# Fitting a nanobody to the J domain of DjlA

The surface this nanobody covered was mostly helical: a stretch rich in lysine and arginine, a short histidine-proline-aspartate segment, and part of a neighbouring helix. It belongs to the J domain of the co-chaperone DjlA from *Pectobacterium atrosepticum*.

Target sequence: SACRTLGVRSSDDAVTIKRAYRKLMSEHHPDKLVAKKLSPRMMEMAKRKAQDIQAAYELLKSANQTK

Starting nanobody: QVQLVETGGGLVQPGGSLRLSCTASGFTFDDYVMRWVRQAPGKGLEWLSGIIDESSPFTYADSVKGRFTISRDNAKNTLYLQMNSLQPDDTAVYFCAAKYMGDLGPPVSDSDKVYWGQGTQVTVSS

Co-folded model of the target and the binder:
Amino acid sequence: SACRTLGVRSSDDAVTIKRAYRKLMSEHHPDKLVAKKLSPRMMEMAKRKAQDIQAAYELLKSANQTK
Amino acid sequence: QVQLVETGGGLVQPGGSLRLSCTASGFTFDDYVMRWVRQAPGKGLEWLSGIIDESSPFTYADSVKGRFTISRDNAKNTLYLQMNSLQPDDTAVYFCAAKYMGDLGPPVSDSDKVYWGQGTQVTVSS
């Protein structure tokens, strides 16, 4: 689930969810690897992790917007 | 209107230090990966480092590792580069750049999605 992906609970507020998202993106963002000149396959794996994190965040952000 | 404005450049002697600042407006600063890039005379762009949150700088280019430190202060919408032990080869125009952290397309070739400052000149000379 999106909550499990970000390591948050459904009861957590938007600030907590965004902080978790930013922490995970800091750890997995493919820009982190630019100076390391990794293989195309390793860069693709890093991008997939970041994409999963982004999708989870978008889902949780969307769930909070209905006001 | 997005703006990135670099300050703090200038003339410095070899071995000296400078601190560059880049002040951002027109976007939610916290949501952007911030970067420093430089262009030495007659050379291409050299990516130096990036930072996505206040505690997690990325790796540094080998040319500056150990001498330069990237940081950001999200409350002030400002990106910093502390430059120590400056050498003549560090002479360049230094640019800050910003890209939304959720935009995972090609990081270098998509200029539509990267905001750039105008740059600040750093000259290291006796």
């Amino acid at each position: 689930s999106a909550c499990r992906t970000l390591g948050v609970r459904s009861s957590d507020d938007a600030v907590t969810i965004k902080r978790a998202y930013r922490k995970l993106m800091s750890e997995h963002h493919p820009d982190k690897l630019v100076a390391k000149k990794l293989s195309p396959r390793m860069m693709e794996m890093a991008k997939r992790k970041a994409q999963d994190i982004q999708a989870a965040y978008e889902l949780l952000k969307s769930a909070n917007q209905t006001k | 209107q997005v703006q990135l404005v670099e300050t703090g450049g200038g003339l410095v002697q070899p071995g000296g230090s400078l601190r560059l600042s880049c002040t951002a407006s027109g976007f939610t600063f916290d949501d952007y990966v911030m970067r420093w890039v430089r262009q030495a005379p007659g050379k291409g762009l050299e990516w130096l480092s990036g930072i996505i949150d206040e505690s997690s700088p990325f790796t540094y280019a080998d040319s500056v590792k150990g001498r330069f430190t990237i940081s950001r202060d999200n409350a002030k919408n400002t990106l910093y580069l502390q430059m120590n032990s400056l050498q003549p080869d560090d002479t360049a125009v230094y640019f800050c750049a910003a890209k939304y952290m959720g935009d995972l397309g090609p990081p270098v070739s998509d200029s539509d999605k990267v905001y750039w400052g105008q740059g600040t000149q750093v000259t290291v000379s006796s």

Residues are numbered sequentially along each chain, without an antibody numbering scheme. Each round mutated the incumbent, the best design so far. All structures and outcomes here are computed predictions, untested by experiment.

## 1. p.Ser56Asp/p.Tyr100Thr

The p.Ser56Asp/p.Tyr100Thr variant was predicted to bind tighter than the starting design and became the incumbent. In CDR2, Ser56 had grazed target Ser26; Asp56 hydrogen-bonded to it and formed a salt bridge with target Lys32. In CDR3, Thr100 gave up tyrosine's faint contacts. The new charge pair plausibly helped, but neither mutation was tried alone, and contacts shifted elsewhere too.

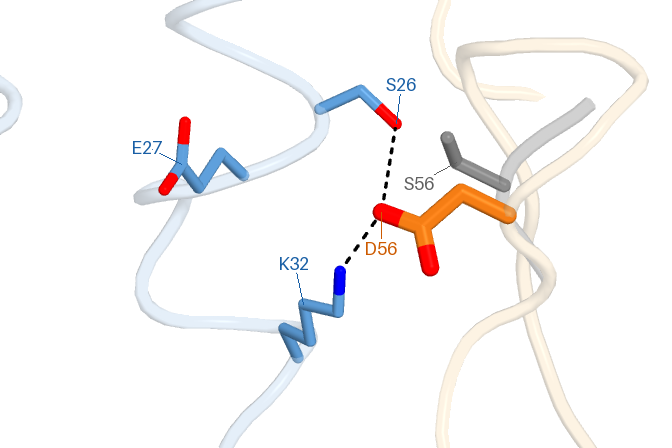
p.Ser56Asp, with the old side chain in gray, the new one in orange, and target Ser26, Glu27 and Lys32 in blue. These views use one predicted model apiece and draw its polar contacts as dashes; the description keeps to bonds found in a majority of the models.

## 2. p.Val33Tyr/p.Lys99Gln

Carrying p.Val33Tyr/p.Lys99Gln, the binder was severely impaired in predicted binding relative to the incumbent. It could not be placed reliably. Glutamine removed the charge that had paired Lys99 with target Asp31, while tyrosine may have crowded the spot where Val33 brushed target His29 and Asp31.

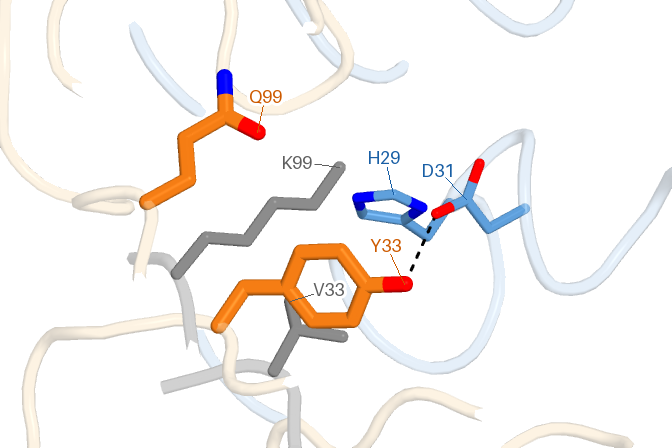
p.Val33Tyr/p.Lys99Gln beside target His29 and Asp31.

## 3. p.Pro107Asn

With p.Pro107Asn, modelled binding came out weaker than for the incumbent. CDR3's Pro107 had rested against target Val34, whereas asparagine found no lasting partner, and binder Leu104 lost its contact with target Lys47. Those losses need not have been the cause; asparagine itself may have suited the loop poorly.

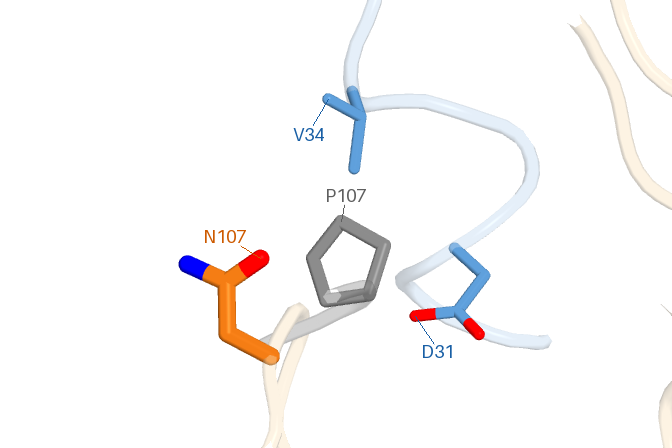
p.Pro107Asn near target Asp31 and Val34.

## 4. p.Val33Ile/p.Leu104Glu

The p.Val33Ile/p.Leu104Glu variant was predicted to bind far more weakly than the incumbent. No dependable complex emerged. CDR3's Leu104 had nestled among target His29, Pro30, Lys47, Ala50 and Gln51. Burying a carboxylate there would probably cost more than adding one carbon at binder position 33.

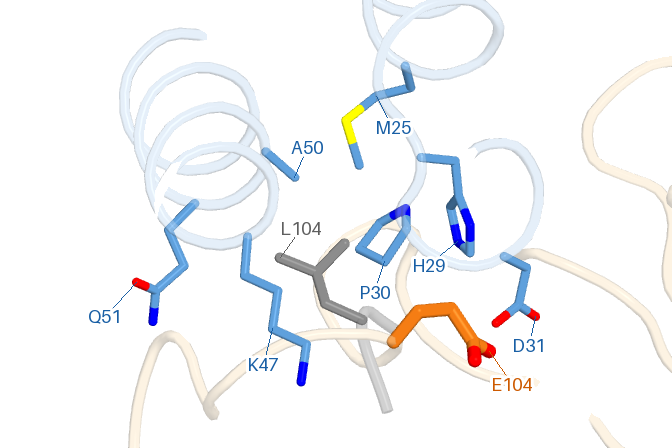
p.Leu104Glu among target His29, Pro30, Lys47, Ala50 and Gln51.

## 5. p.Met101His/p.Leu104Trp

Carrying p.Met101His/p.Leu104Trp, the binder fell far below the incumbent in computed binding. Its placement became uncertain. Met101 had laid its flexible, nonpolar chain against target Tyr21 and Arg22. Histidine may have copied that poorly, and tryptophan may have overfilled Leu104's site.

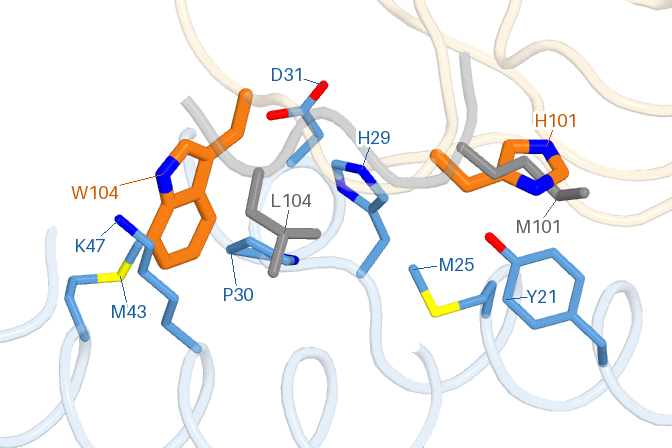
p.Met101His/p.Leu104Trp laid onto the earlier design's pose, near target Tyr21, Met25, His29 and Lys47.

## 6. p.Val33Ile/p.Thr100Tyr

With p.Val33Ile/p.Thr100Tyr, predicted binding came out stronger than for the incumbent, and both mutations were kept. In CDR1, Ile33 settled against target His29 and Asp31, which the shorter valine had only skimmed. The restored Tyr100 hydrogen-bonded to target Glu58, where threonine had made no stable contact. Extra reach at either position could explain the gain.

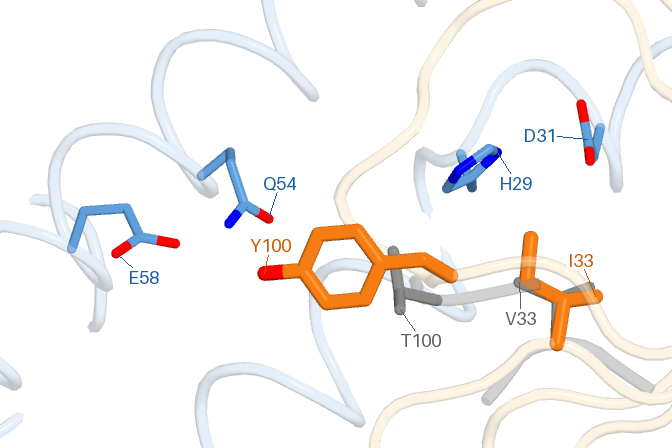
p.Val33Ile/p.Thr100Tyr with target His29, Asp31, Gln54 and Glu58.

## 7. p.Met101Phe/p.Asp103Tyr

The p.Met101Phe/p.Asp103Tyr variant was expected to bind much more weakly than the incumbent. It yielded no trustworthy arrangement. Met101 had lain across target Tyr21, Arg22 and Met25, and both replaced residues had made backbone hydrogen bonds with target His29. Two bulky rings may have prevented that close approach.

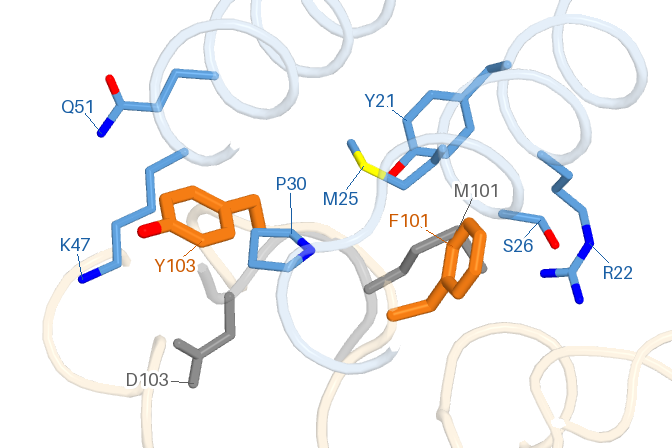
p.Met101Phe/p.Asp103Tyr near target Tyr21, Arg22, Met25 and Pro30.

## 8. p.Pro57Gly

Carrying p.Pro57Gly, the binder was greatly impaired in modelled binding against the incumbent. Both proline and glycine only grazed the target, but their neighbours changed. Binder Asp56 lost its hydrogen bond to target Ser26, and binder Phe58 came away from target Asp31 and Lys32. New contacts elsewhere did not compensate. Proline's rigid ring probably held CDR2 in shape.

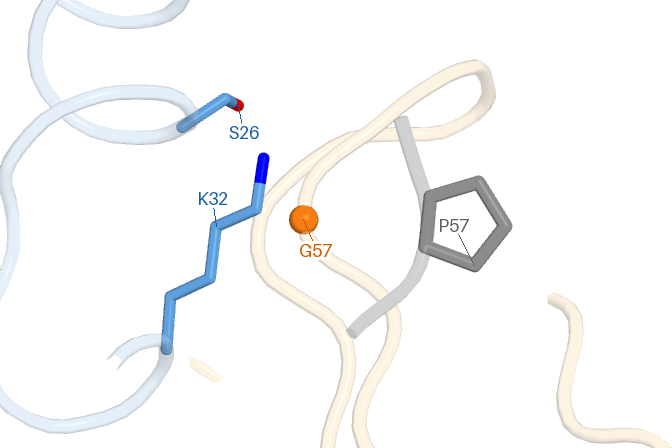
p.Pro57Gly beside target Ser26 and Lys32.

## 9. p.Thr59Ile/p.Gly102Leu

With p.Thr59Ile/p.Gly102Leu, computed binding came out far weaker than for the incumbent. The docking was unresolved. Thr59 had lightly touched target Ala35, and Gly102 target Tyr21 and Gln54. Leucine may have needed more room than glycine left, though isoleucine could share the blame.

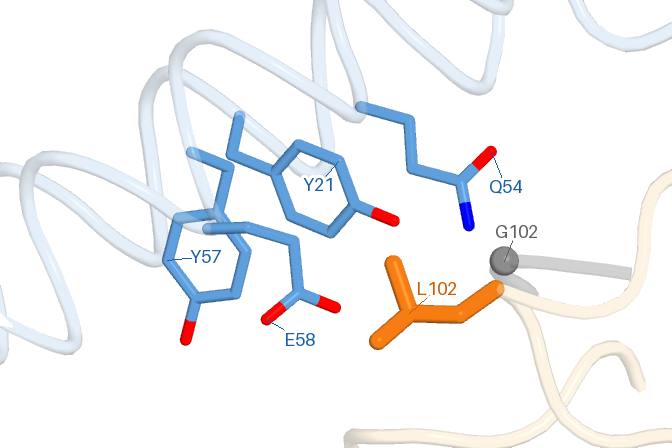
p.Gly102Leu near target Tyr21, Gln54, Tyr57 and Glu58.

## 10. p.Phe58Tyr/p.Leu104Lys

The p.Phe58Tyr/p.Leu104Lys variant was predicted to bind far more weakly than the incumbent. No convincing orientation appeared. Tyrosine added a hydroxyl to the ring that had leaned on target Asp31 and Lys32. Lysine, perhaps more disruptively, put a charge where leucine had met target His29, Ala50 and Gln51.

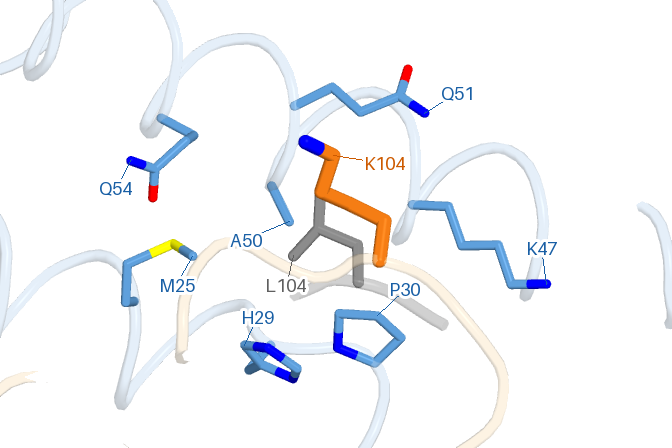
p.Leu104Lys among target His29, Lys47, Ala50 and Gln51.

## 11. p.Val108Thr

Carrying p.Val108Thr, the binder was essentially unchanged in predicted binding, so the incumbent stayed. Neither of these similarly shaped side chains engaged the target consistently, which probably made the added polarity unimportant.

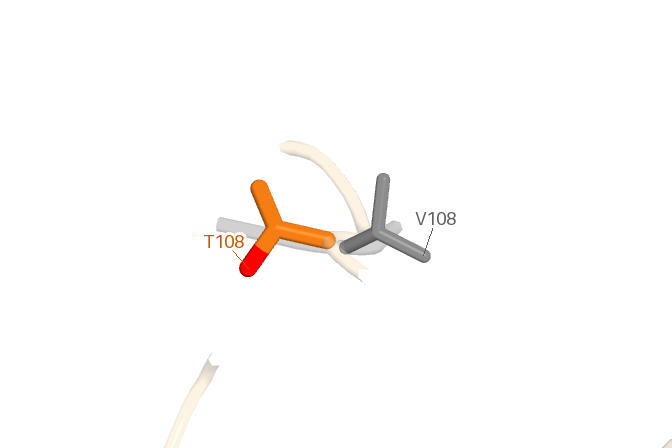
p.Val108Thr, with no target residue close enough to draw.

## 12. p.Gly102Ala

With p.Gly102Ala, modelled binding came out about equal to the incumbent's, and glycine was retained. The added methyl pressed against target Gln54, while binder Ile52 lost contact with target Met25 and binder Pro107 with target Asp31. A small side chain apparently fitted, without net benefit.

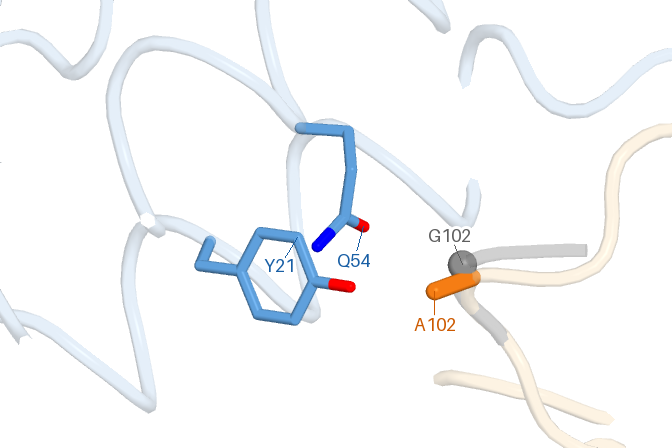
p.Gly102Ala beside target Tyr21 and Gln54.

## 13. p.Arg35Glu/p.Asp103Lys

The p.Arg35Glu/p.Asp103Lys variant was computed to bind much more weakly than the incumbent. Arg35 had formed a salt bridge with target Asp31; glutamate placed a like charge beside it instead. Lys103 also lacked Asp103's backbone hydrogen bond to target His29. Repulsion was a likely contributor, though not isolated.

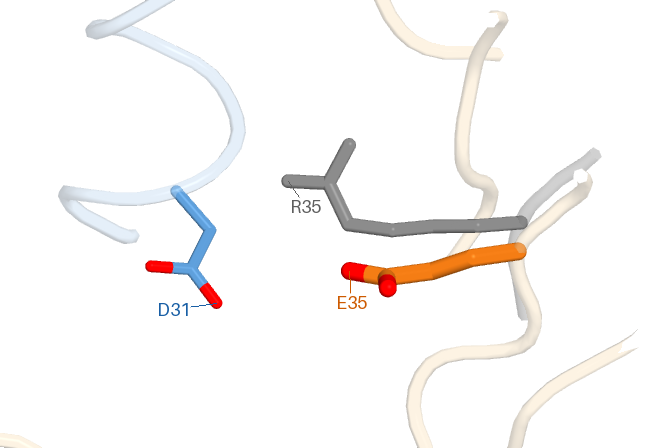
p.Arg35Glu beside target Asp31.

## 14. p.Phe58Glu/p.Gly105Arg

Carrying p.Phe58Glu/p.Gly105Arg, the binder was impaired in predicted binding relative to the incumbent. Glutamate abandoned phenylalanine's contacts with target Asp31 and Lys32. Arg105, despite its complementary charge, merely brushed target Asp31, as glycine had. Losing the aromatic surface may have outweighed new CDR2 contacts elsewhere.

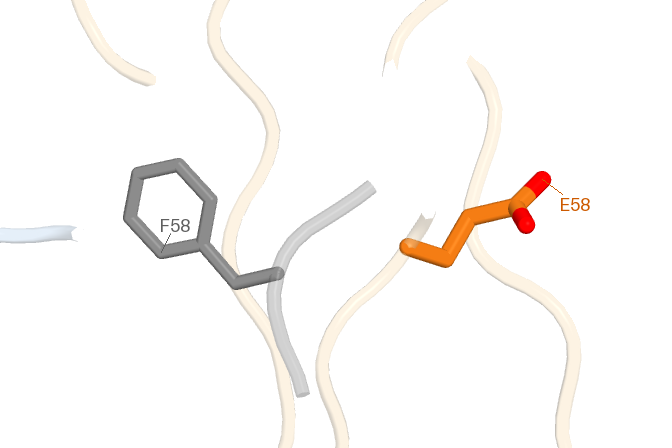
p.Phe58Glu, with the old binder laid onto the new pose and no target residue close enough to draw.

## 15. p.Val114Phe

With p.Val114Phe, computed binding came out stronger, making this variant the incumbent. Valine had made no persistent contact, while the larger ring just reached target Asp31. Binder Asp53 also gained contact with target Lys23. These modest changes did not clearly explain the improvement; support for CDR3's shape was one possibility.

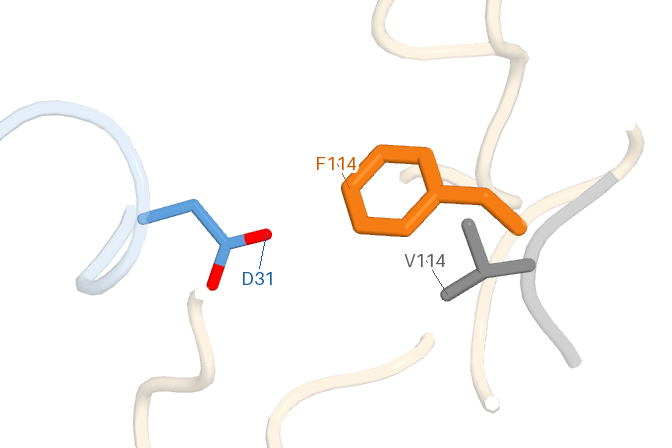
p.Val114Phe near target Asp31.

## 16. p.Lys99Arg/p.Leu104Phe

The p.Lys99Arg/p.Leu104Phe variant was predicted to bind more weakly than the incumbent. Arginine preserved the salt bridge to target Asp31 and lay against it too. Phenylalanine kept leucine's partners and added target Met25, Lys47 and Gln54. The contacts therefore did not explain the loss, although the larger side chains might have introduced strain.

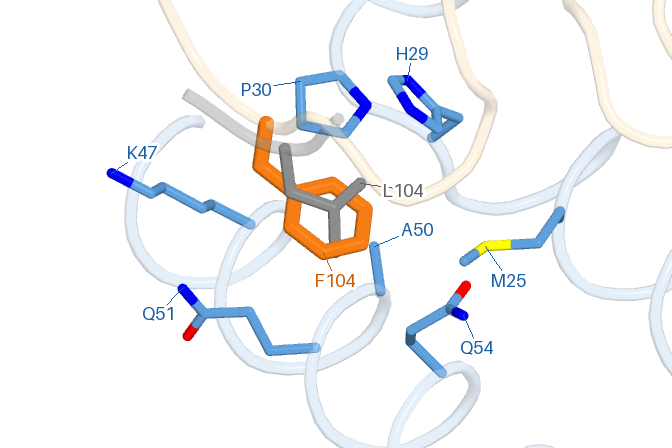
p.Leu104Phe among target Met25, His29, Lys47, Ala50, Gln51 and Gln54.

## 17. p.Pro107Ser

Carrying p.Pro107Ser, the binder roughly matched the incumbent in modelled binding, and proline stayed. Serine surrendered proline's contacts with target Pro30 and Val34 and only skimmed target Asp31. Binder Val108 came to rest against that aspartate, perhaps compensating.

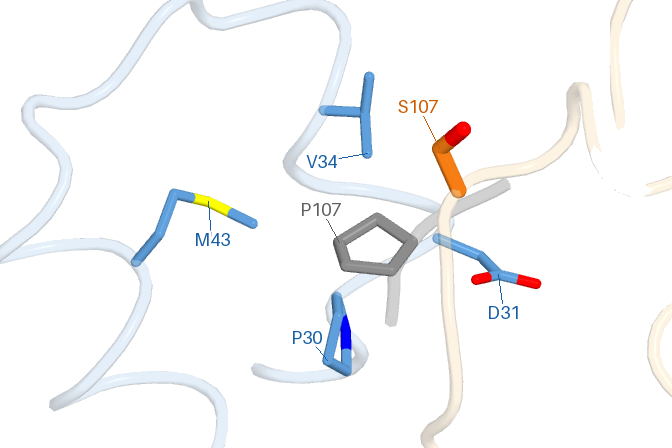
p.Pro107Ser near target Pro30, Asp31, Val34 and Met43.

## 18. p.Ile52Val/p.Pro107Ser

With p.Ile52Val/p.Pro107Ser, predicted binding came out weaker than for the incumbent. Val52 still met target Met25 and Ser26 but lost isoleucine's contact with His29, while Ser107 had no regular partner. Because serine alone had been tolerated, shortening residue 52 was the likelier cause, by itself or in combination.

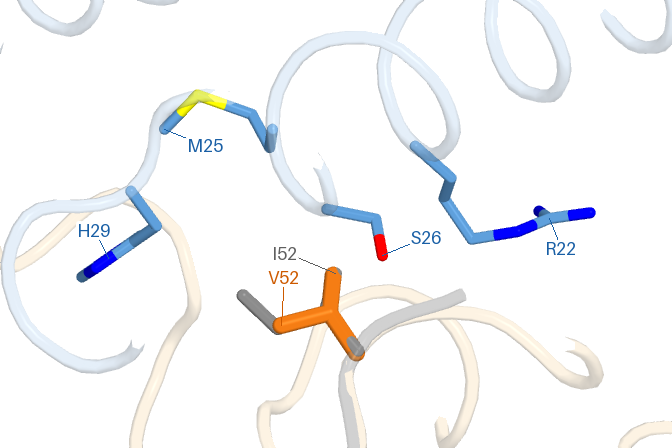
p.Ile52Val beside target Arg22, Met25, Ser26 and His29.

## The resulting design

The best design came from round 15 and carried p.Val33Ile/p.Ser56Asp/p.Val114Phe, with position 100 back at tyrosine. Its predicted binding was far better than the starting nanobody's, and its interface was modelled with confidence.

Final sequence: QVQLVETGGGLVQPGGSLRLSCTASGFTFDDYIMRWVRQAPGKGLEWLSGIIDESDPFTYADSVKGRFTISRDNAKNTLYLQMNSLQPDDTAVYFCAAKYMGDLGPPVSDSDKFYWGQGTQVTVSS

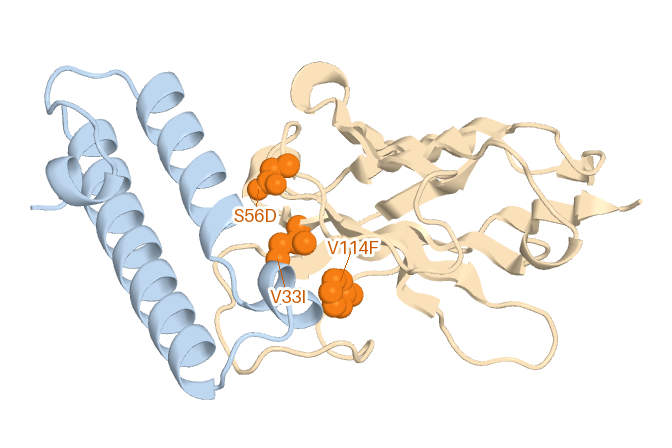
The whole final complex, with the target in pale blue, the binder in pale orange, and side chains that differ from the start as orange spheres.

## What this target wants

The predictions favor aliphatic side chains around target His29: binder Ile33, Ile52 and Leu104, with flexible Met101 spanning target Tyner21, Arg22 and Met25. They also favor matched charges. Binder Lys99, with Arg35 nearby, complemented target Asp31, while binder Asp30, Asp31 and Asp56 paired with target Arg22, Lys18 and Lys32, respectively. Elsewhere on the binder, they favor rigid Pro57 beside aromatic Phe58, glycine or alanine at 102, proline or serine at 107, and phenylalanine at 114.

The clearest substitutions to avoid are glycine at binder position 57 and asparagine at 107. Less certainly, since they came in pairs, the predictions also argue against acidic residues at 35 or 58, rings at 101, a shorter chain at 52, and charged or aromatic replacements for Leu104.